Interviewer: The target is a colicin immunity protein from Gammaproteobacteria: MDEQLFYEKIGQLLIDAGPSDAKKIIARAELFAEGDGGSYEFDYFNKAGDLNWFDPDGRAVGDLTELLVQLRSHFVMNGLCAGEKAWSGCVVTLDVENIKINIEFKYDN

The starting antibody Fv has heavy (HC) and light (LC) chains, each numbered sequentially: VH: QVQLVESGGGVVRPGRSLRLSCAASGFTFGILDMNWVRQAPGKGLEWVAYIERLSDNTYYRDSVKGRFTISRDDSKNTLYLQMNSLRTEDTAVYYCARALGFVTRRRPYHHGLGVWGLGTTVTVSS VL: DIVMTQSPLSLSVTPGEPASISCRSSQSLVDSDGNTYLDWYLQKPGHSPQLLIYLVSKRYSGVPDRFSGSGSGTEYTLKISRVEAEDVGVYYCMQSLEFPYTFGQGTKLEIK

Backbone model:
């Protein structure tokens, strides 16, 4: 799976799992090194511009975990990591109106 | 790297007590549920006890309830099993195990036992 | 308590041949969240158990794709498409739907 397809799947998952009035969705993920889990915080801006939080259902978070673990493996296999270790987490920002996704990767010290 | 290391096993007579420790490293210990699982010599795996993240709740198999206490110290990344009134039937290798899964603001989701320790041996004999 | 019953309890396989291990639960393992809480573990001789498959069919990180899980309701299967020498050990299914968590009796896999 190429990187573009990962981003498209992550974006669609967040749209489907997020509040129907969301204009912008923010997902903050910390992935365990073993790829067996992580911790998440989800926020969104509604159409009025107010910041709120939400939790998707467990199946959606599980699917997101699988996509992010696979994306991390893609980075490792293709030499795309910024250092000797794979990234440990990320911040996904989705602009729902303009269908734009950005992923900012985080590395442990 | 993710590691779980048990200690505190030994040989004791029936009716005595032992305290097992499980030192955790390489992951955020305080947000995950933890388990003890045991295996008697030549036998299968047997779940013993479970403790929720932040020590919210504990659960035990019936045969150890009232005698064993699972606890955790999140500041030391350590899981404990206090075993009182030991019986010969408690003879086993004891493993600590970390739940596989994820945590959101509202709740954890756990999907099995992804990380296991090396085990510590408890022998209860006359 | 949910009883987990494995069959066979012992299996001898020629290298390169497939193997199949069954696990039956005394009640459904489907939770209200839509997930099915059935795992498979391998304990190699002299080692701690290791997770192979979780949520019926999801391979844990590092597990070769020759391992696959399937099933629904109360009946589950672990398949190894081509058995290798490193697959020797005891295989356990486990339910984590409700306490007490319970394992099957184990299936010992040996090479012919």
């Amino acid at each position: 799976m190429d990187e573009q397809l990962f981003y498209e799947k992550i974006g669609q998952l967040l749209i489907d799992a997020g509040p129907s009035d969301a204009k912008k969705i923010i997902a903050r993920a910390e992935l365990f090194a073993e790829g067996d889990g992580g911790s998440y915080e989800f926020d969104y801006f509604n159409k009025a511009g107010d910041l709120n939080w939400f939790d998707p259902d467990g199946r959606a978070v599980g699917d997101l975990t699988e996509l992010l673990v696979q994306l991390r493996s893609h980075f490792v296999m293709n030499g795309l990591c910024a250092g000797e270790k794979a990234w440990s987490g990320c911040v996904v920002t989705l602009d729902v109106e303009n269908i734009k996704i950005n992923i900012e990767f985080k590395y442990d010290n | 790297q993710v590691q779980l290391v048990e200690s505190g096993g030994g040989v004791v007579r029936p009716g005595r007590s032992l305290r097992l420790s499980c030192a955790a490293s390489g992951f955020t210990f305080g947000i995950l549920d933890m388990n003890w699982v045991r295996q008697a010599p030549g036998k299968g795996l047997e779940w013993v006890a479970y403790i929720e993240r932040l020590s919210d709740n504990t659960y035990y198999r019936d045969s150890v309830k009232g005698r064993f206490t699972i606890s955790r110290d999140d500041s030391k990344n350590t899981l404990y099993l206090q075993m009182n009134s030991l019986r010969t039937e408690d003879t086993a290798v004891y493993y600590c195990a970390r739940a596989l899964g994820f945590v959101t603001r509202r709740r954890p989701y756990h999907h099995g036992l992804g990380v296991w320790g090396l085990g510590t041996t408890v022998t209860v004999s006359s | 308590d949910i009883v987990m019953t494995q069959s066979p309890l012992s299996l001898s396989v020629t290298p390169g041949e497939p193997a199949s291990i069954s696990c039956r639960s005394s009640q459904s393992l489907v939770d209200s969240d839509g997930n099915t809480y059935l795992d498979w573990y391998l304990q190699k001789p002299g080692h701690s158990p290791q997770l192979l498959i979780y949520l019926v069919s999801k391979r844990y990180s590092g597990v070769p794709d020759r391992f696959s899980g399937s099933g629904s309701g109360t009946e589950y299967t672990l398949k190894i498409s081509r058995v290798e020498a490193e697959d020797v050990g005891v295989y356990y299914c486990m339910q984590s739907l409700e306490f007490p968590y319970t394992f099957g009796q184990g299936t010992k896999l040996e090479i012919k």

Designer: All structures and binding changes here are computed predictions, not laboratory measurements.

Interviewer: What happens with HC R98H and HC T104Y, both in CDR-H3?

Designer: This mutant is expected to be a weaker binder than the start, which remains the running best. HC R98 forms a salt bridge with target D36, while HC T104 hydrogen-bonds to target D55 and rests against V61. The mutant has no reliable pose. Histidine is mostly neutral and tyrosine is much larger than threonine, so either replacement could be responsible.

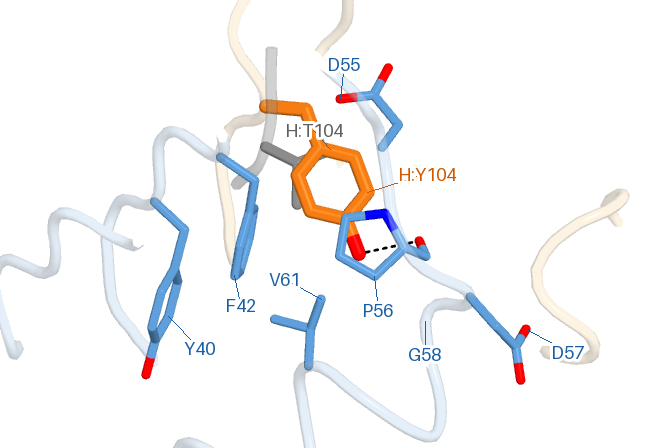
HC T104Y is shown near target Y40, D55 and V61, with the old side chain gray, the new one orange and target residues blue. These views use one predicted model apiece and draw its polar contacts as dashes; some don't hold up in repeat predictions, and the text doesn't count them.

Interviewer: How about HC R107K, further along that loop?

Designer: A weaker binder is expected, so arginine stays. It only grazes target D55, and the lysine's placement is uncertain. Both are positively charged, and the contacts don't explain the loss.

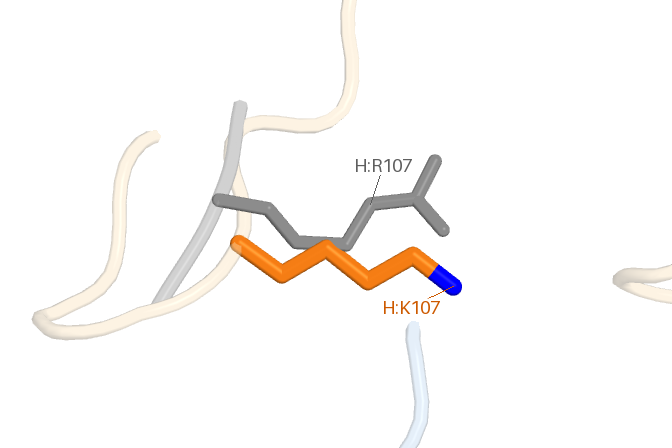
HC R107K is shown, with no target residue close enough to draw.

Interviewer: And HC V103E together with LC N35D, in CDR-L1?

Designer: That is also expected to be a weaker binder, and neither replacement is kept. HC V103 makes backbone hydrogen bonds with target strand residues G38 and Y40, and LC N35 brushes target R59. The new contacts can't be assigned with confidence. Adding negative charge against a largely acidic site may be unfavorable, though the two effects can't be separated.

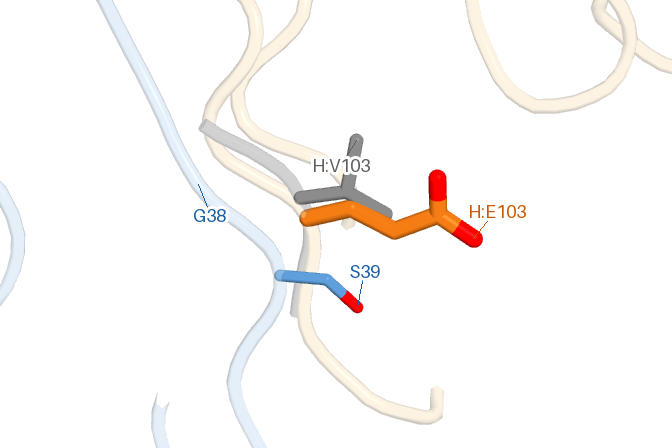
HC V103E is shown with target G38 and S39.

Interviewer: What about HC T28R, in CDR-H1, with LC N35Q?

Designer: This mutant is expected to be a stronger binder and becomes the running best. HC T28 has no consistent partner, whereas arginine reaches target E30 to form a salt bridge. The longer LC Q35 settles against target R59, which asparagine hardly meets. Either could contribute, and both carry forward.

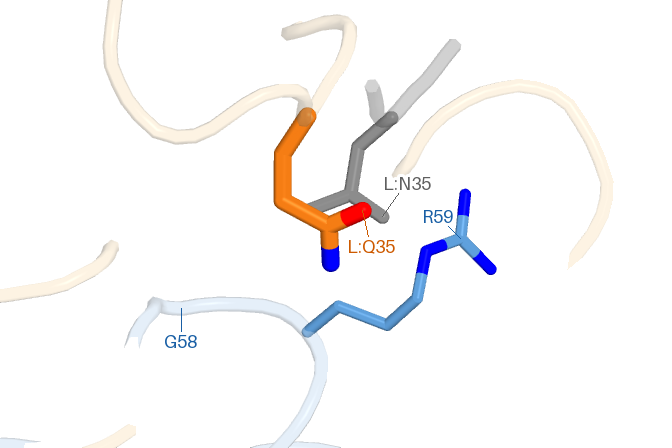
LC N35Q is shown with target G58 and R59.

Interviewer: Back in CDR-H3, what does HC F102W do?

Designer: Predicted binding is about the same, so phenylalanine stays. It lies against target Y40 and the helix residues G58, V61 and G62. Tryptophan loses target G58 but reaches G37 and T65. Elsewhere, HC I31 gains packing with target F32 and HC Y109 bonds to the backbone of target P56, while HC R105 loses its backbone bond to target D55. The patch seems to accept a larger ring, with gains and losses perhaps cancelling.

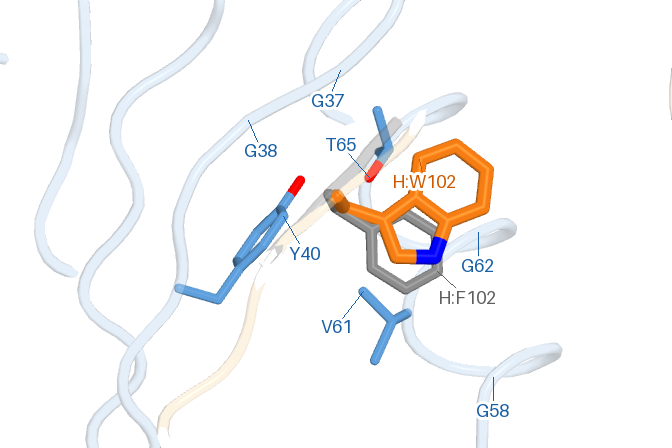
HC F102W is shown among target G37, Y40, G58, V61, G62 and T65.

Interviewer: What comes of HC R105A, in the same loop?

Designer: It is expected to be a much weaker binder and is dropped. The arginine forms salt bridges with target E41 and D43, lies against W53, and hydrogen-bonds to the F42 backbone, while its own backbone bonds to target D55. All this apparently outweighs the like charge of target R28 nearby. No dependable pose emerges with alanine, which has neither the reach nor the charge for those side-chain interactions.

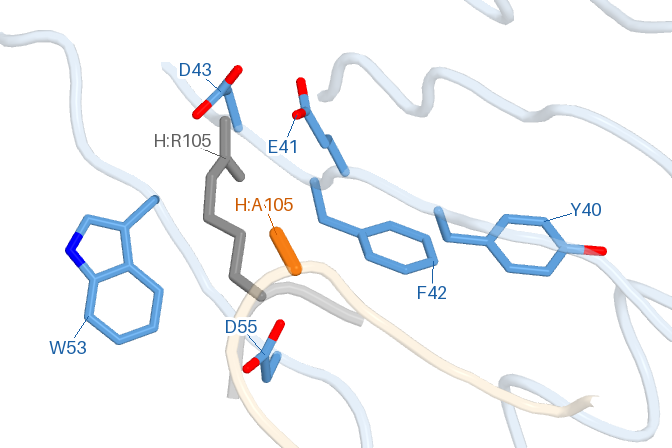
HC R105A is shown with target E41, F42, D43, W53 and D55.

Interviewer: And next door, HC T104L?

Designer: Here too a much weaker binder is expected, so threonine remains. The leucine's contacts are uncertain. It is hydrophobic enough to suit target V61, but it is larger and has no hydroxyl to offer target D55. The position probably needs a small side chain that can both pack and hydrogen-bond.

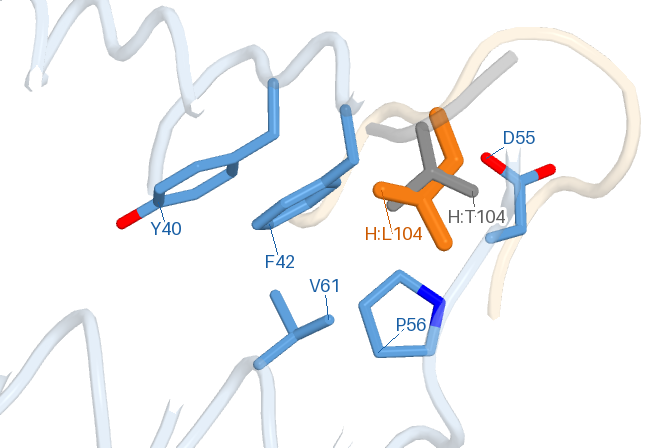
HC T104L is shown with target Y40, F42, D55, P56 and V61.

Interviewer: How does HC R105F fare?

Designer: Predicted binding falls sharply, leaving the running best unchanged. A ring could in principle lie against target W53 as arginine does, but it cannot pair with E41 or D43, and the complex has no trustworthy pose. Bulk alone seems a poor substitute.

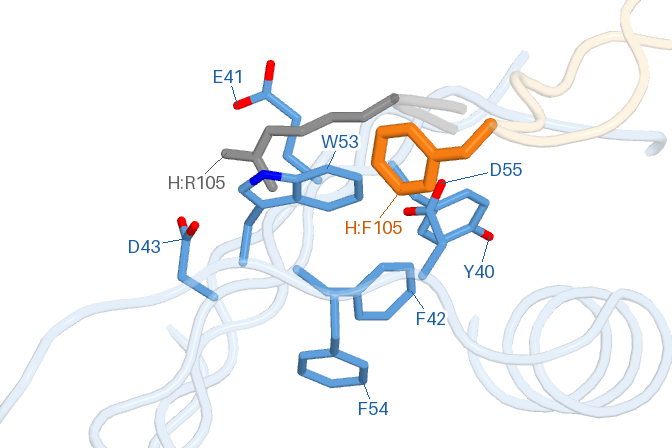
HC R105F is laid onto the earlier design's pose, near target E41, D43 and W53.

Interviewer: What about HC G101K in CDR-H3, plus LC K58N in CDR-L2?

Designer: The pair is expected to give a much weaker binder and is set aside. HC G101 bonds backbone to backbone with target D36 and G38, and LC K58 forms a salt bridge with E66 on the target helix. Neither new residue can be placed reliably. Lysine might crowd the close backbone approach, and asparagine gives up the charge, but neither effect is isolated.

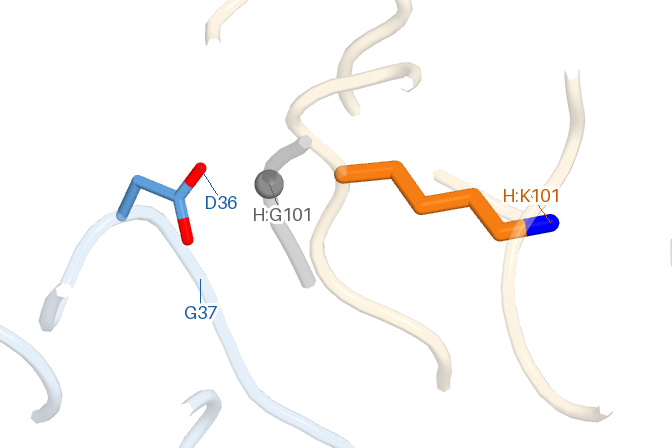
HC G101K is shown with target D36 and G37.

Interviewer: And HC I31S, in CDR-H1, with HC V103K?

Designer: A stronger binder is expected, and both replacements join the running best. Serine, like isoleucine, only skims target F32, and lysine keeps valine's backbone bonds to target G38 and Y40, so the contacts don't explain the gain. Positive charge near an acidic surface may help. That would fit the loss with the mutant containing HC V103E, but both mutants carry a second replacement.

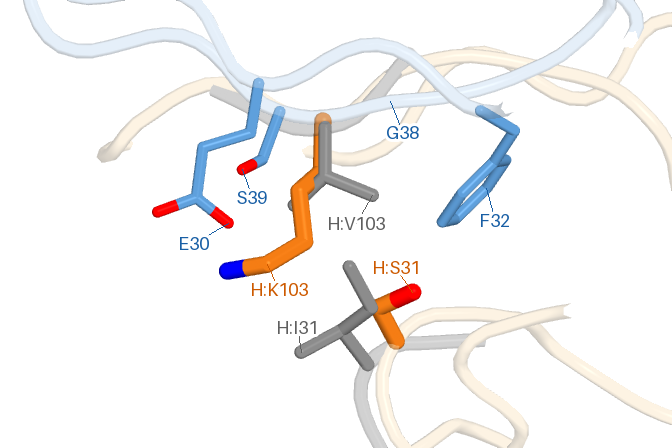
HC V103K and HC I31S are shown with target E30, F32, G38 and S39.

Interviewer: What happens with HC R105H and LC Y60V, the latter in CDR-L2?

Designer: This one is expected to be a far weaker binder, and neither replacement carries forward. It removes the arginine that pairs with target E41 and D43 and the tyrosine that rests on target D36, leaving no convincing pose. A short, mostly neutral histidine faring poorly would match the other HC R105 mutants, although the LC change may contribute.

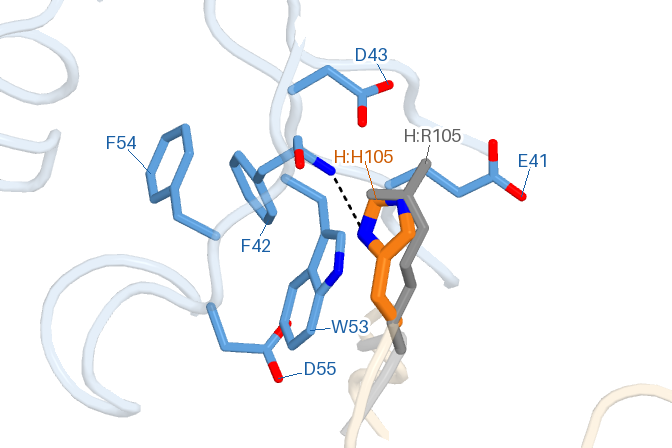
HC R105H is shown with target E41, D43, W53 and D55.

Interviewer: How about HC G101L alone?

Designer: It is expected to be a weaker binder, so glycine stays. Leucine preserves the backbone bonds to target D36 and G38. Further away, LC Q35 gains contact with target G58 and LC K58 pairs with target D63, but HC R28 loses its bridge to target E30. Making room for a side chain here may shift how the antibody sits.

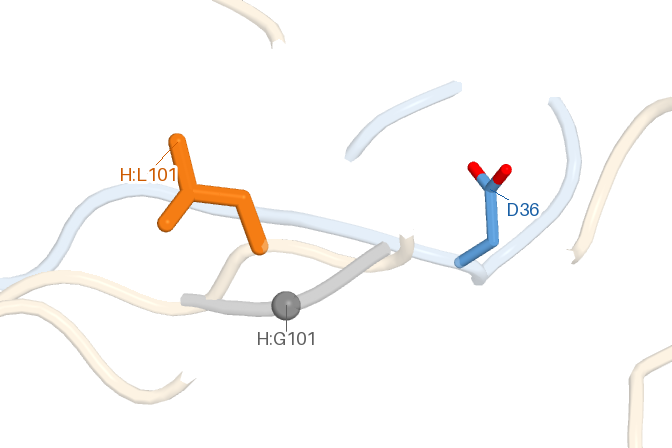
HC G101L is shown beside target D36.

Interviewer: What does HC L32R do in CDR-H1?

Designer: This mutant is expected to be a much stronger binder and becomes the running best. Leucine lies against target F32. Arginine keeps that contact and adds salt bridges to E34 and D36 in the same target loop. HC R53 also gains a hydrogen bond to the target G38 backbone, and HC R106 picks up packing against target D55. Arginine probably suits this spot because its hydrocarbon stem can cover the ring while its charged tip reaches the acids.

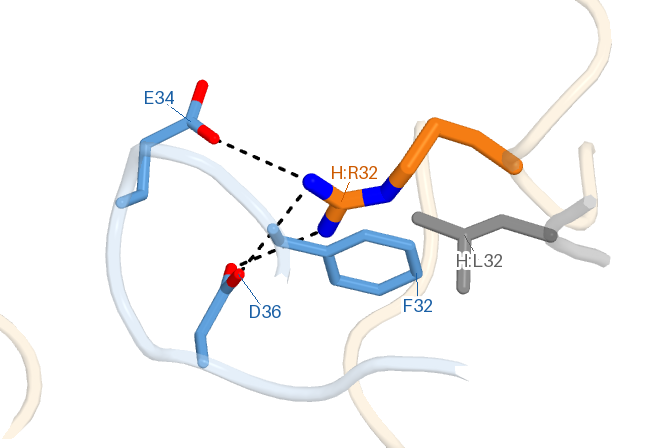
HC L32R is shown with target F32, E34 and D36.

Interviewer: And HC R32P combined with HC T104F?

Designer: A far weaker binder is expected, so the running best stands. The new pose is uncertain, but proline cannot reproduce the salt bridges to target E34 and D36, and phenylalanine lacks threonine's hydroxyl for target D55. The result fits the other bulky HC T104 replacements, though either change could account for it.

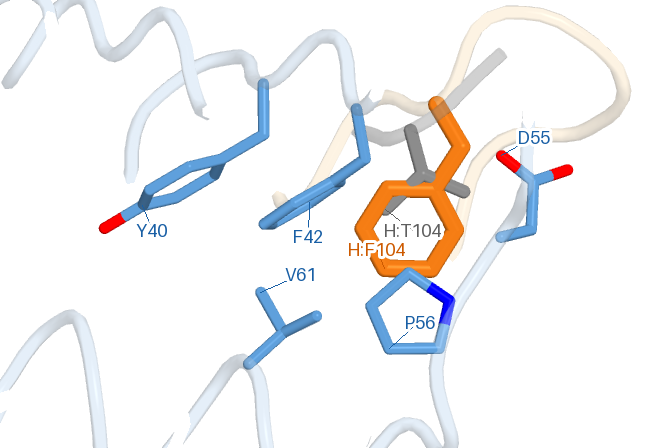
HC T104F is shown with target Y40, F42, D55, P56 and V61.

Interviewer: Which design ranks highest overall?

Designer: The one carrying HC T28R, I31S, L32R and V103K with LC N35Q. It has a confidently modelled interface and is expected to be a much stronger binder than the start: VH: QVQLVESGGGVVRPGRSLRLSCAASGFRFGSRDMNWVRQAPGKGLEWVAYIERLSDNTYYRDSVKGRFTISRDDSKNTLYLQMNSLRTEDTAVYYCARALGFKTRRRPYHHGLGVWGLGTTVTVSS VL: DIVMTQSPLSLSVTPGEPASISCRSSQSLVDSDGQTYLDWYLQKPGHSPQLLIYLVSKRYSGVPDRFSGSGSGTEYTLKISRVEAEDVGVYYCMQSLEFPYTFGQGTKLEIK

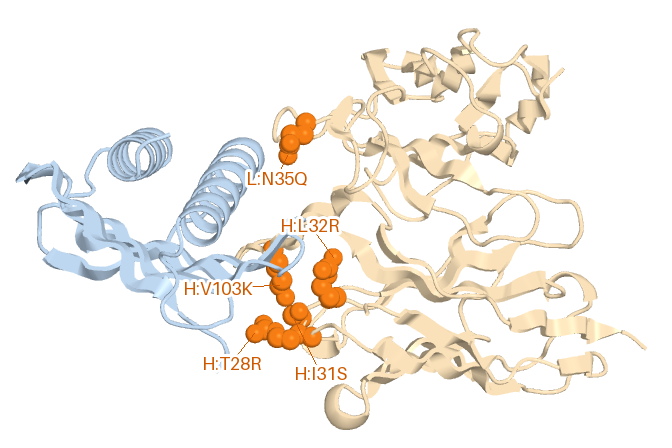
The whole final complex is shown with the target pale blue, the binder pale orange and side chains that differ from the start as orange spheres.

Interviewer: So what does this target want from a binder?

Designer: The predictions favor a CDR-H3 that pairs its backbone with target D36, G38 and Y40, through HC positions 101 and 103. Glycine is preferred at HC 101, while HC 103 accepts lysine. HC 102 suits an aromatic ring between the target's strand and helix, HC 104 a small threonine beside target D55, and HC 105 an arginine reaching target E41 and D43.

Around that core, they favor long, positive side chains facing the target's acids, most clearly arginine at HC 32. In the final model, HC R98 pairs with target E34 and HC R28 with target D108, both having changed partners, while LC K58 keeps target E66. The predictions argue against replacing HC R105 or enlarging HC G101 or T104, and less certainly against adding acidic residues. Matching the charge is not always enough, since even lysine in place of HC R107 is expected to weaken binding.